# Editing a minibinder against a Spirosoma YCII-related domain-containing protein

Target, a YCII-related domain-containing protein from Spirosoma: MQYIIHAYDHTDPDALDRRMAARPAHFTYVSQLKEKGQFLLGGALLDPAGKMIGSMLMLNMETEDQLNEYLKNDPYIVQGVWDTIDVKPFRQANV

Starting binder: MIDEFVAAIKRLIRKFYREFSGEGLSEFDLERKVRRRVYRDVYRRIRRLVERSGSGSGEEQKFRIRLLWQPFAKIINRLLSEFFSSR

Nothing was measured in a lab: all structures were computed, and each effect was judged from the predicted interface.

## Lysine at 39, glutamine at 47

With lysine in place of Tyr39 and glutamine in place of Arg47, both in binder helix 2, affinity probably sank below the running best, the starting design. Tyr39 had rested on target Gly80 and hydrogen-bonded to the Val78 backbone, while Arg47 had formed a salt bridge with target Asp14. The mutant had no reliable pose, and either the lost ring or the lost charge pair could have been responsible.

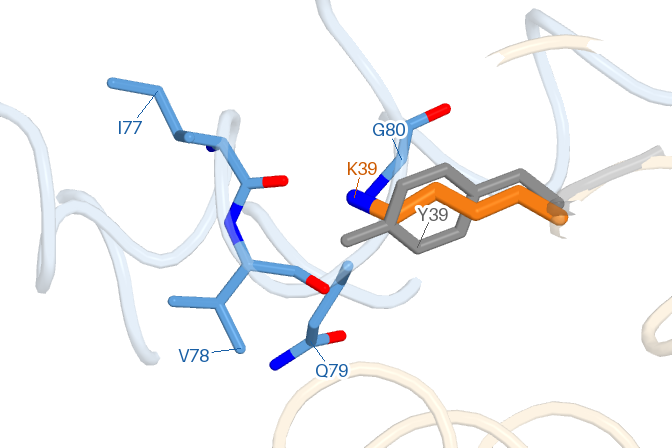
Lysine in place of Tyr39, overlaid on the earlier pose near target Val78 and Gly80, with the old side chain gray, the new one orange and target residues blue. In every panel, a dashed line is a polar contact in that particular model; the description keeps to bonds found in a majority of the models.

## Lysine at 36, leucine at 73

For lysine in place of Arg36 (helix 2) and leucine in place of Ala73 (helix 3), the predicted binding call was a loss. Arg36 had touched target His10 and paired with Asp83, and Ala73 had sat against target Gln79. The mutant could not be placed confidently. Lysine kept the charge, so suspicion fell on its different shape or on leucine's bulk.

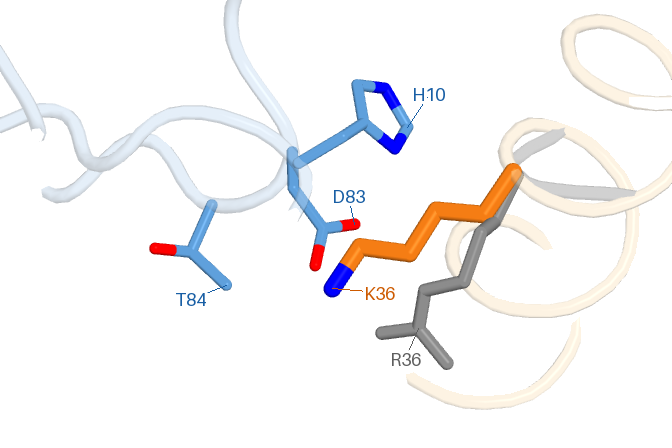
Lysine in place of Arg36, overlaid on the earlier pose near target His10 and Asp83.

## Alanine at 44

The modelled effect of alanine in place of Arg44 (helix 2) on binding was an improvement. Both side chains only grazed target Asp14, so local contacts did not explain it. Elsewhere, binder Arg35 gained contact with target Val78, including a backbone hydrogen bond, and binder Arg40 reached target Arg18, while binder Tyr39 and Trp69 lost some contacts. Ala44 was carried forward.

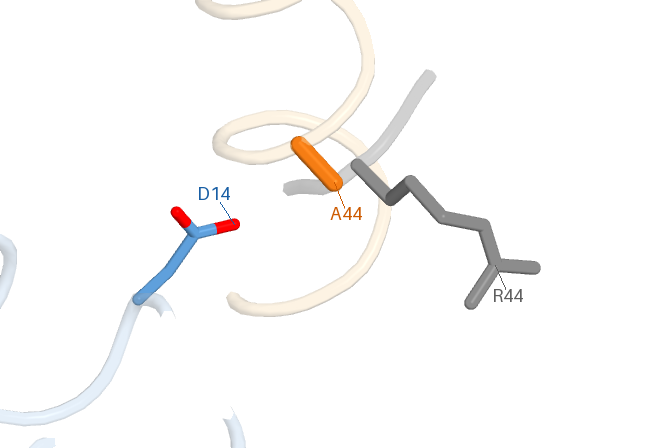
Alanine in place of Arg44, near target Asp14.

## Valine at 44, histidine at 47

As for valine in place of Ala44 and histidine in place of Arg47, the binder was predicted to bind far worse. Ala44 had hardly met target Asp14, whereas Arg47 had formed a salt bridge with it. No dependable pose emerged. Histidine, shorter and mostly neutral, probably could not keep that bridge, and valine suits helices less well than alanine.

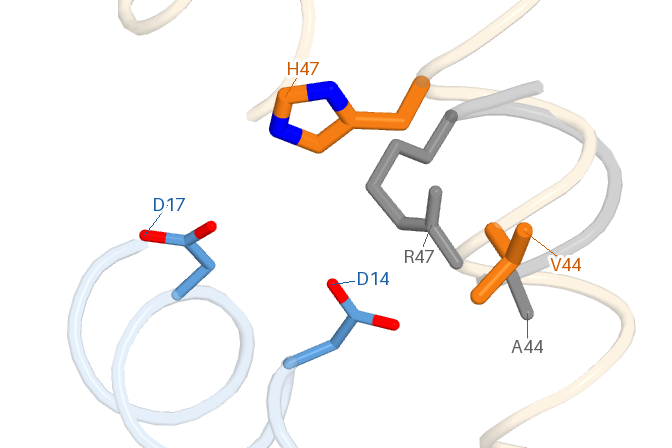
Valine in place of Ala44 and histidine in place of Arg47, near target Asp14 and Asp17.

## Serine at 39, phenylalanine at 69

The form with serine in place of Tyr39 and phenylalanine in place of Trp69 (helix 3) was predicted to grip the target far less tightly. Tyr39 had lain against target Val78 and Gln79, and Trp69 had touched target Ala21 and hydrogen-bonded to Gln79. The new pose was uncertain. Serine offered little packing surface and phenylalanine no hydrogen-bond donor, so either might have mattered.

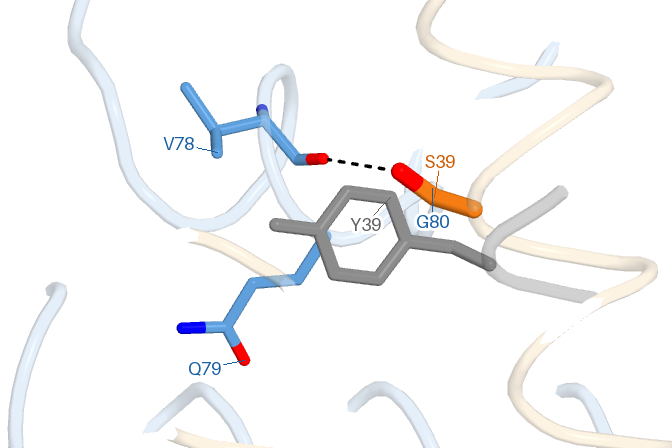
Serine in place of Tyr39, near target Val78, Gln79 and Gly80.

## Glutamine at 47, lysine at 66

Glutamine in place of Arg47 with lysine in place of Arg66 (helix 3) was strongly unfavorable for predicted binding. The arginines had formed salt bridges with target Asp14 and Asp17, respectively, and Arg66 had also touched target Met20 and Ala21. The mutant found no convincing placement. Neutralizing position 47 was again a plausible cause, though lysine's shorter reach could have contributed.

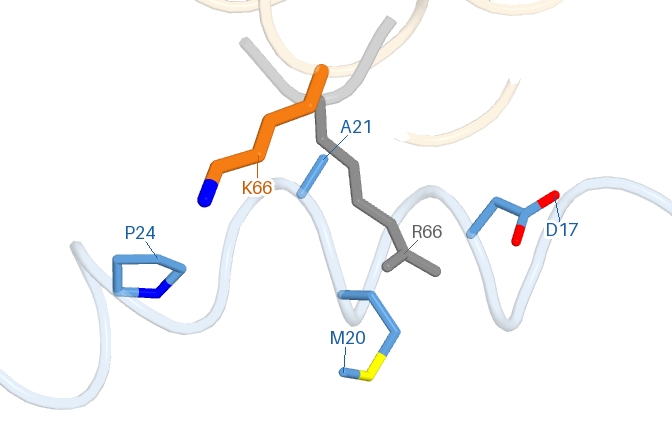
Lysine in place of Arg66, overlaid on the earlier pose near target Asp17, Met20 and Ala21.

## Glutamate at 62, tryptophan at 70

With glutamate in place of Lys62 and tryptophan in place of Gln70, both in helix 3, affinity probably fell far below the running best. Lys62 had lain against target Asp17, and Gln70 had hydrogen-bonded to the backbone of target Ala21. No trustworthy pose resulted. Glutamate may have repelled Asp17, or tryptophan may have been too large.

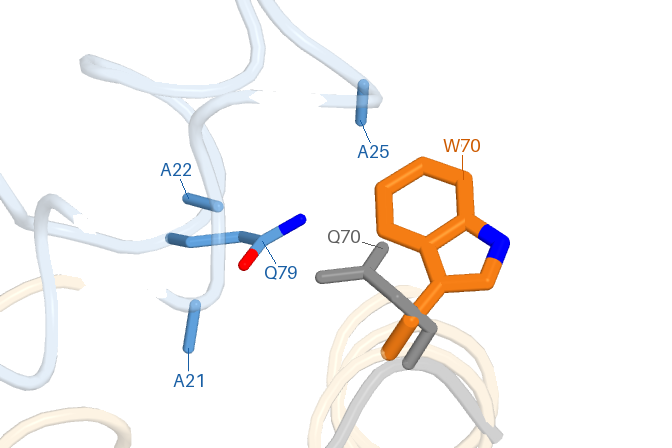
Tryptophan in place of Gln70, overlaid on the earlier pose near target Ala21 and Gln79.

## Glutamate at 43, phenylalanine at 73

For glutamate in place of Tyr43 (helix 2) and phenylalanine in place of Ala73, the computed binding call was a large loss. Tyr43 had covered target Asp14, Asp17 and Arg18, and Ala73 had touched target Gln79. The mutant's position was unresolved. An acid between two aspartates would be expected to repel them, while a ring at 73 risked crowding Gln79.

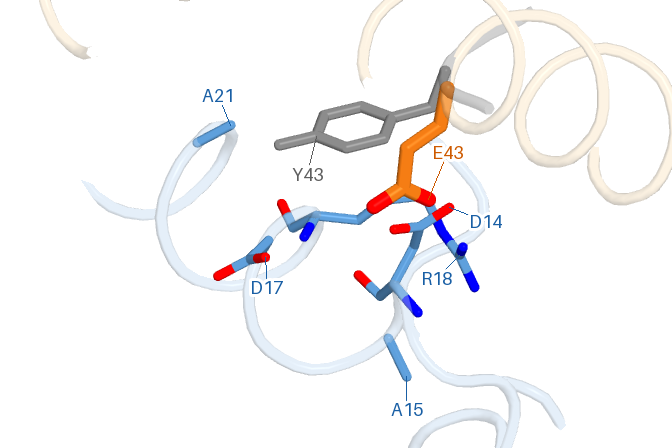
Glutamate in place of Tyr43, overlaid on the earlier pose near target Asp14, Asp17 and Arg18.

## Leucine at 28, serine at 35

The predicted effect of leucine in place of Phe28 and serine in place of Arg35, both in helix 2, was a large reduction in binding. Phe28 had only brushed target Leu71 and Lys72, but Arg35 had leaned on target Val78 and hydrogen-bonded to its backbone. Although the mutant lacked a reliable pose, serine's short reach seemed the likelier problem.

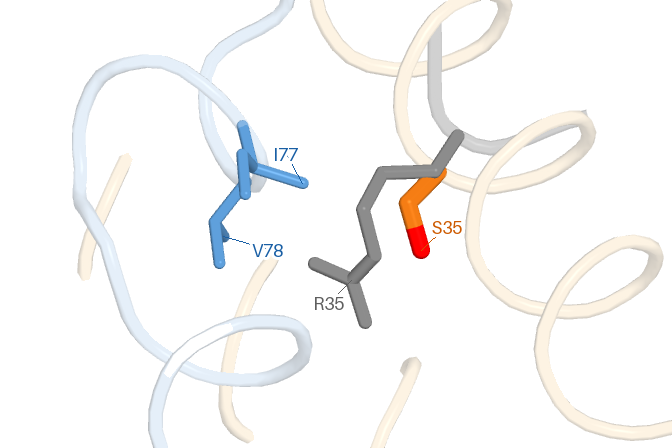
Serine in place of Arg35, near target Ile77 and Val78.

## Methionine at 39, valine at 66

As for methionine in place of Tyr39 and valine in place of Arg66, the binder was expected to bind far worse. Tyr39 had contacted target Val78 and Gln79, and Arg66 target Asp17, Met20 and Ala21. No firm placement was found. Methionine may have substituted poorly for a flat ring, and valine could not form the salt bridge to Asp17.

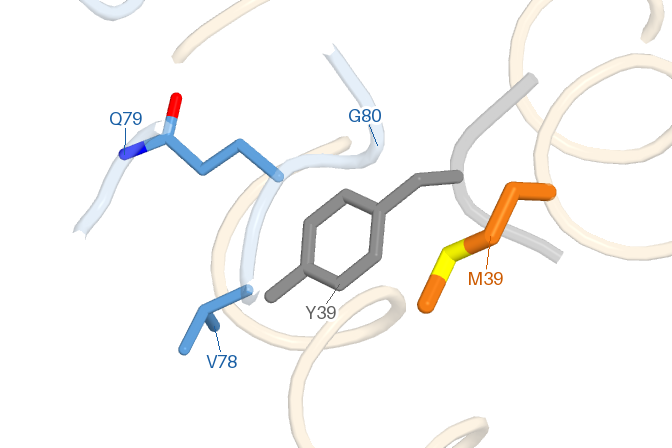
Methionine in place of Tyr39, near target Val78, Gln79 and Gly80.

## Serine at 36, histidine at 37

The form with serine in place of Arg36 and histidine in place of Arg37 (helix 2) was predicted to grip more tightly. Position 36 gave up its salt bridge with target Asp83, kept touching Gly80 and gained a backbone-mediated hydrogen bond with His10. Arg37 had made no lasting contact, but His37 settled against target His10, as did binder Arg40.

Binder Tyr39 also hydrogen-bonded to the target's Val78 backbone, while binder Lys62 and Arg66 lost their contacts with target Asp17. A closer fit around His10 may have outweighed the lost salt bridges. Both edits were kept.

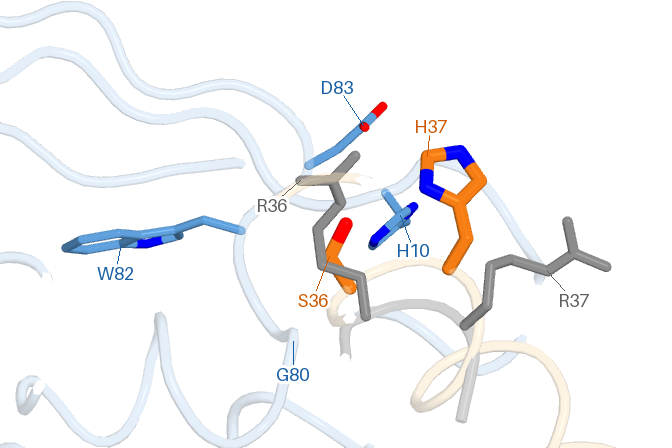
Serine in place of Arg36 and histidine in place of Arg37, near target His10, Gly80 and Asp83.

## Phenylalanine at 43, alanine at 69

Phenylalanine in place of Tyr43 with alanine in place of Trp69 was favorable for predicted binding. Phe43 covered the same target residues, Asp14, Asp17 and Arg18, suggesting that the hydroxyl was dispensable. Ala69 lost tryptophan's hydrogen bond to target Gln79 and made no persistent contact.

Binder Tyr39 traded target Val78 for Arg18, binder Phe28 reached target Asn68, and binder Lys62 paired with target Asp17, while binder Gln70 lost its hydrogen bond. The interface may have reseated, but neither edit could be credited alone. Both entered the running best.

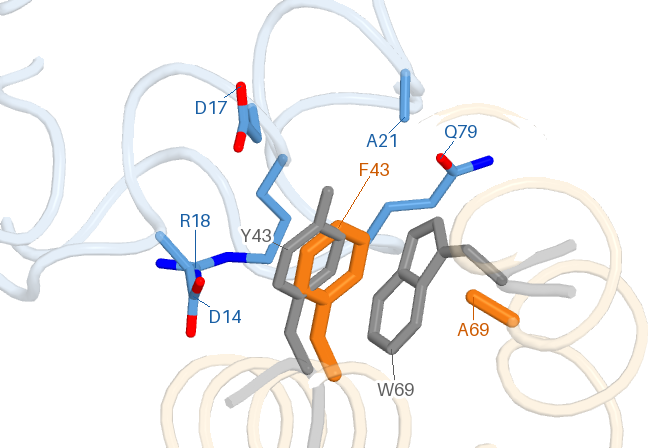
Phenylalanine in place of Tyr43 and alanine in place of Trp69, near target Asp14, Asp17, Arg18 and Gln79.

## Histidine at 32, leucine at 66

With histidine in place of Arg32 (helix 2) and leucine in place of Arg66, affinity probably sank far below the running best. His32 kept arginine's contacts with target Ile77 and Ile85 and added hydrogen bonds to the Trp82 and Asp83 backbone. Leu66 still touched target Ala21. However, binder Phe28 left target Asn68 and Lys72, and binder Ser36 lost a hydrogen bond to target Trp82. These exchanges did not clearly explain so large a drop.

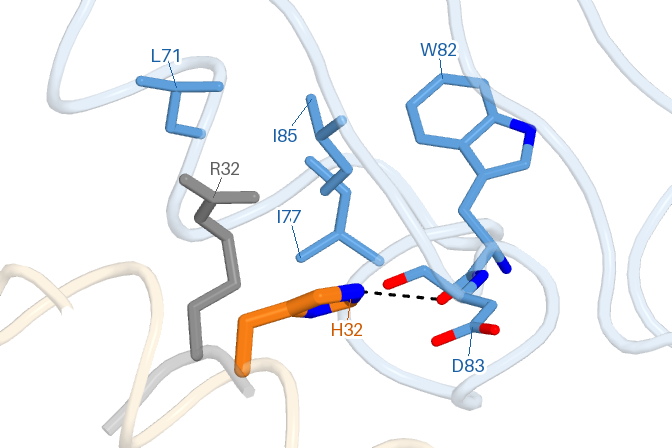
Histidine in place of Arg32, near target Ile77, Trp82, Asp83 and Ile85.

## Tyrosine at 43, aspartate at 47

For tyrosine in place of Phe43 and aspartate in place of Arg47, the predicted binding call was a heavy loss. Phe43 had spanned target Asp14, Asp17 and Arg18, and Arg47 had paired with Asp14. The mutant could not be positioned reliably. Since earlier running bests had accommodated Tyr43, repulsion between the new aspartate and target Asp14 was the more plausible cause.

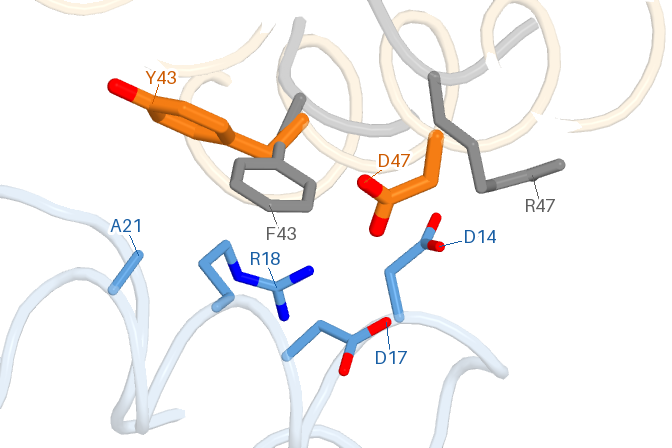
Tyrosine in place of Phe43 and aspartate in place of Arg47, overlaid on the earlier pose near target Asp14 and Asp17.

## Glutamate at 70, lysine at 77

The computed effect of glutamate in place of Gln70 and lysine in place of Asn77 (helix 3) on binding was an improvement. Gln70 had by then no stable contact, and Glu70 merely skimmed target Gln79. Position 77 exchanged a faint contact with target Val78 for one with Asn73. Binder Arg35 gained a hydrogen bond to the target's Lys72 backbone, and binder Phe43 left target Asp17. The edited residues' contacts offered little explanation, but both edits were carried forward.

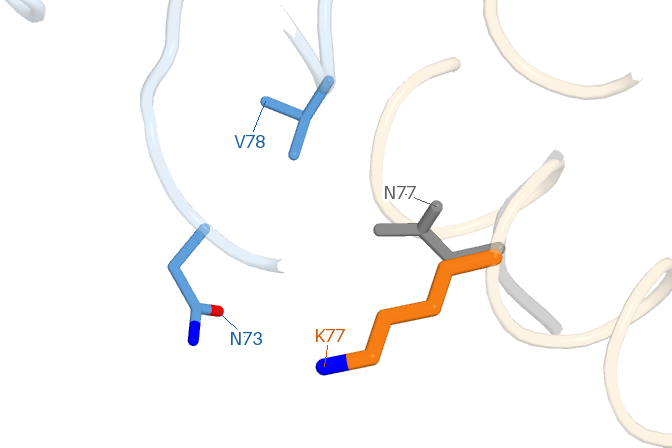
Lysine in place of Asn77, near target Asn73 and Val78.

## Leucine at 37, arginine at 43

As for leucine in place of His37 and arginine in place of Phe43, the binder was predicted to bind far worse. Leu37 still touched target His10. Arg43 lost the ring's contact with target Asp14 and kept only Arg18, a like charge, which may have been costly. A new salt bridge between binder Lys33 and target Asp83 evidently did not compensate.

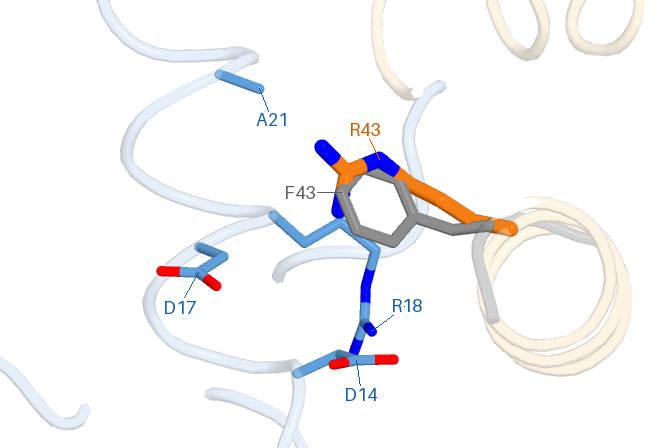
Arginine in place of Phe43, near target Asp14 and Arg18.

## Serine at 70, tryptophan at 73

The form with serine in place of Glu70 and tryptophan in place of Ala73 was modelled to grip far less tightly. Ser70 lost a marginal contact with target Gln79, while Trp73 pressed against target Val78 and Gln79, which alanine had only grazed. Added contact thus did not explain the result. All three mutants that enlarged position 73 fared worse, hinting at limited room, though each carried another edit.

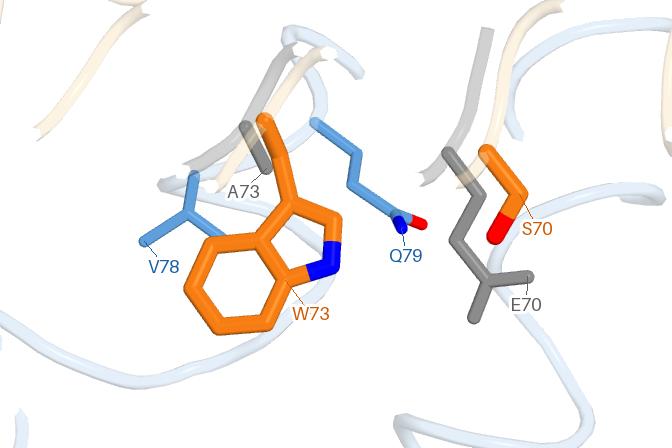
Serine in place of Glu70 and tryptophan in place of Ala73, near target Val78 and Gln79.

## Leucine at 35, phenylalanine at 39

Leucine in place of Arg35 with phenylalanine in place of Tyr39 was unfavorable for predicted binding. Leu35 stayed on target Val78 but lost arginine's hydrogen bond to the Lys72 backbone. Phe39 kept tyrosine's contacts with target Arg18, Gln79 and Gly80. Binder Lys62 lost its salt bridge with target Asp17, although binder Phe43 and Lys77 gained contacts. The lost polar interactions may have tipped the balance.

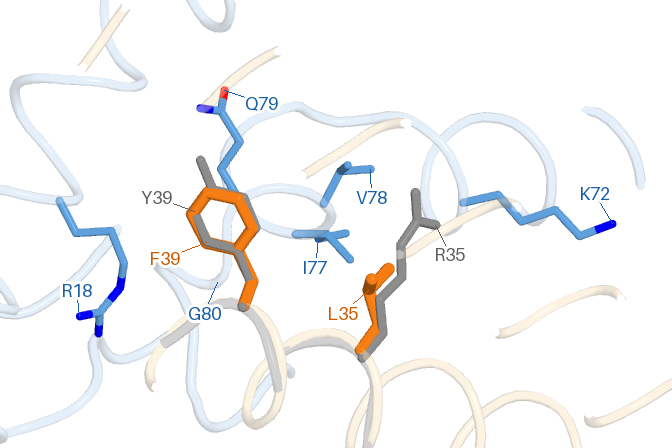
Leucine in place of Arg35 and phenylalanine in place of Tyr39, near target Lys72, Val78 and Gln79.

## Lysine at 47, phenylalanine at 62

With lysine in place of Arg47 and phenylalanine in place of Lys62, affinity probably rose above the running best. Lys47 kept the salt bridge to target Asp14 and added one to Asp17. Phe62 gave up lysine's bridge to Asp17 but lay across target Asp17, Met20 and Ala21. Binder Phe43 also reached target Asp17 and Ala21, and binder Arg48 paired with target Asp14. The edits may have been complementary, with Lys47 taking over the charge pairing while Phe62 covered nonpolar surface. Both were kept.

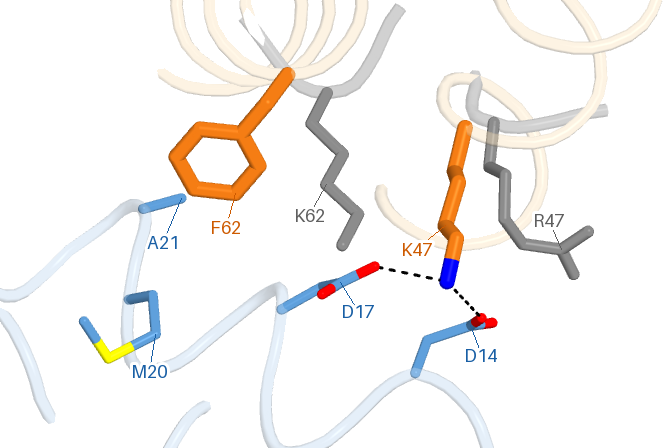
Lysine in place of Arg47 and phenylalanine in place of Lys62, near target Asp14, Asp17, Met20 and Ala21.

## The resulting design

That last mutant was the overall best, with a confidently modelled interface and far better predicted binding than the start. It carried Ser36, His37, Phe43, Ala44, Lys47, Phe62, Ala69, Glu70 and Lys77.

Final binder: MIDEFVAAIKRLIRKFYREFSGEGLSEFDLERKVRSHVYRDVFARIKRLVERSGSGSGEEQFFRIRLLAEPFAKIIKRLLSEFFSSR

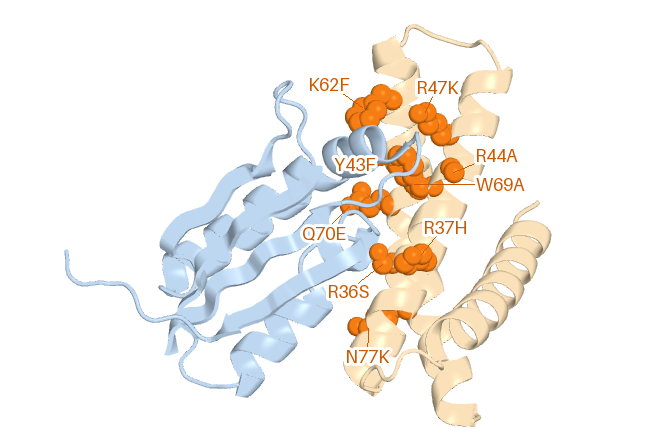
The final complex, with the target pale blue, the binder pale orange and side chains that differ from the start as orange spheres.

## What the predictions favored against this target

Binder helix 2 carried most of the interface. The predictions favored a positive charge at 47, facing target Asp14 and Asp17 and supported by binder Arg48. They also favored aromatic rings: binder Tyr39 on target Arg18, Gln79 and Gly80, binder Phe43 on the target helix from Asp14 to Ala21, and binder Phe62 beside target Met20 and Ala21.

Around target His10, the favored arrangement was a small polar serine at binder position 36, with His37 and Arg40 alongside. Binder arginines remained preferred at 32 (on target Ile77 and Ile85), 35 (on Val78) and 66 (on Ala21), while alanine sufficed at 44, 69 and 73.

Only Ala44 was tested alone, so the other preferences were inferred from paired edits. With that caution, the predictions argued against neutralizing position 47, placing acids at 43, 47 or 62, removing the rings at 39 or 43, and adding bulk at 73.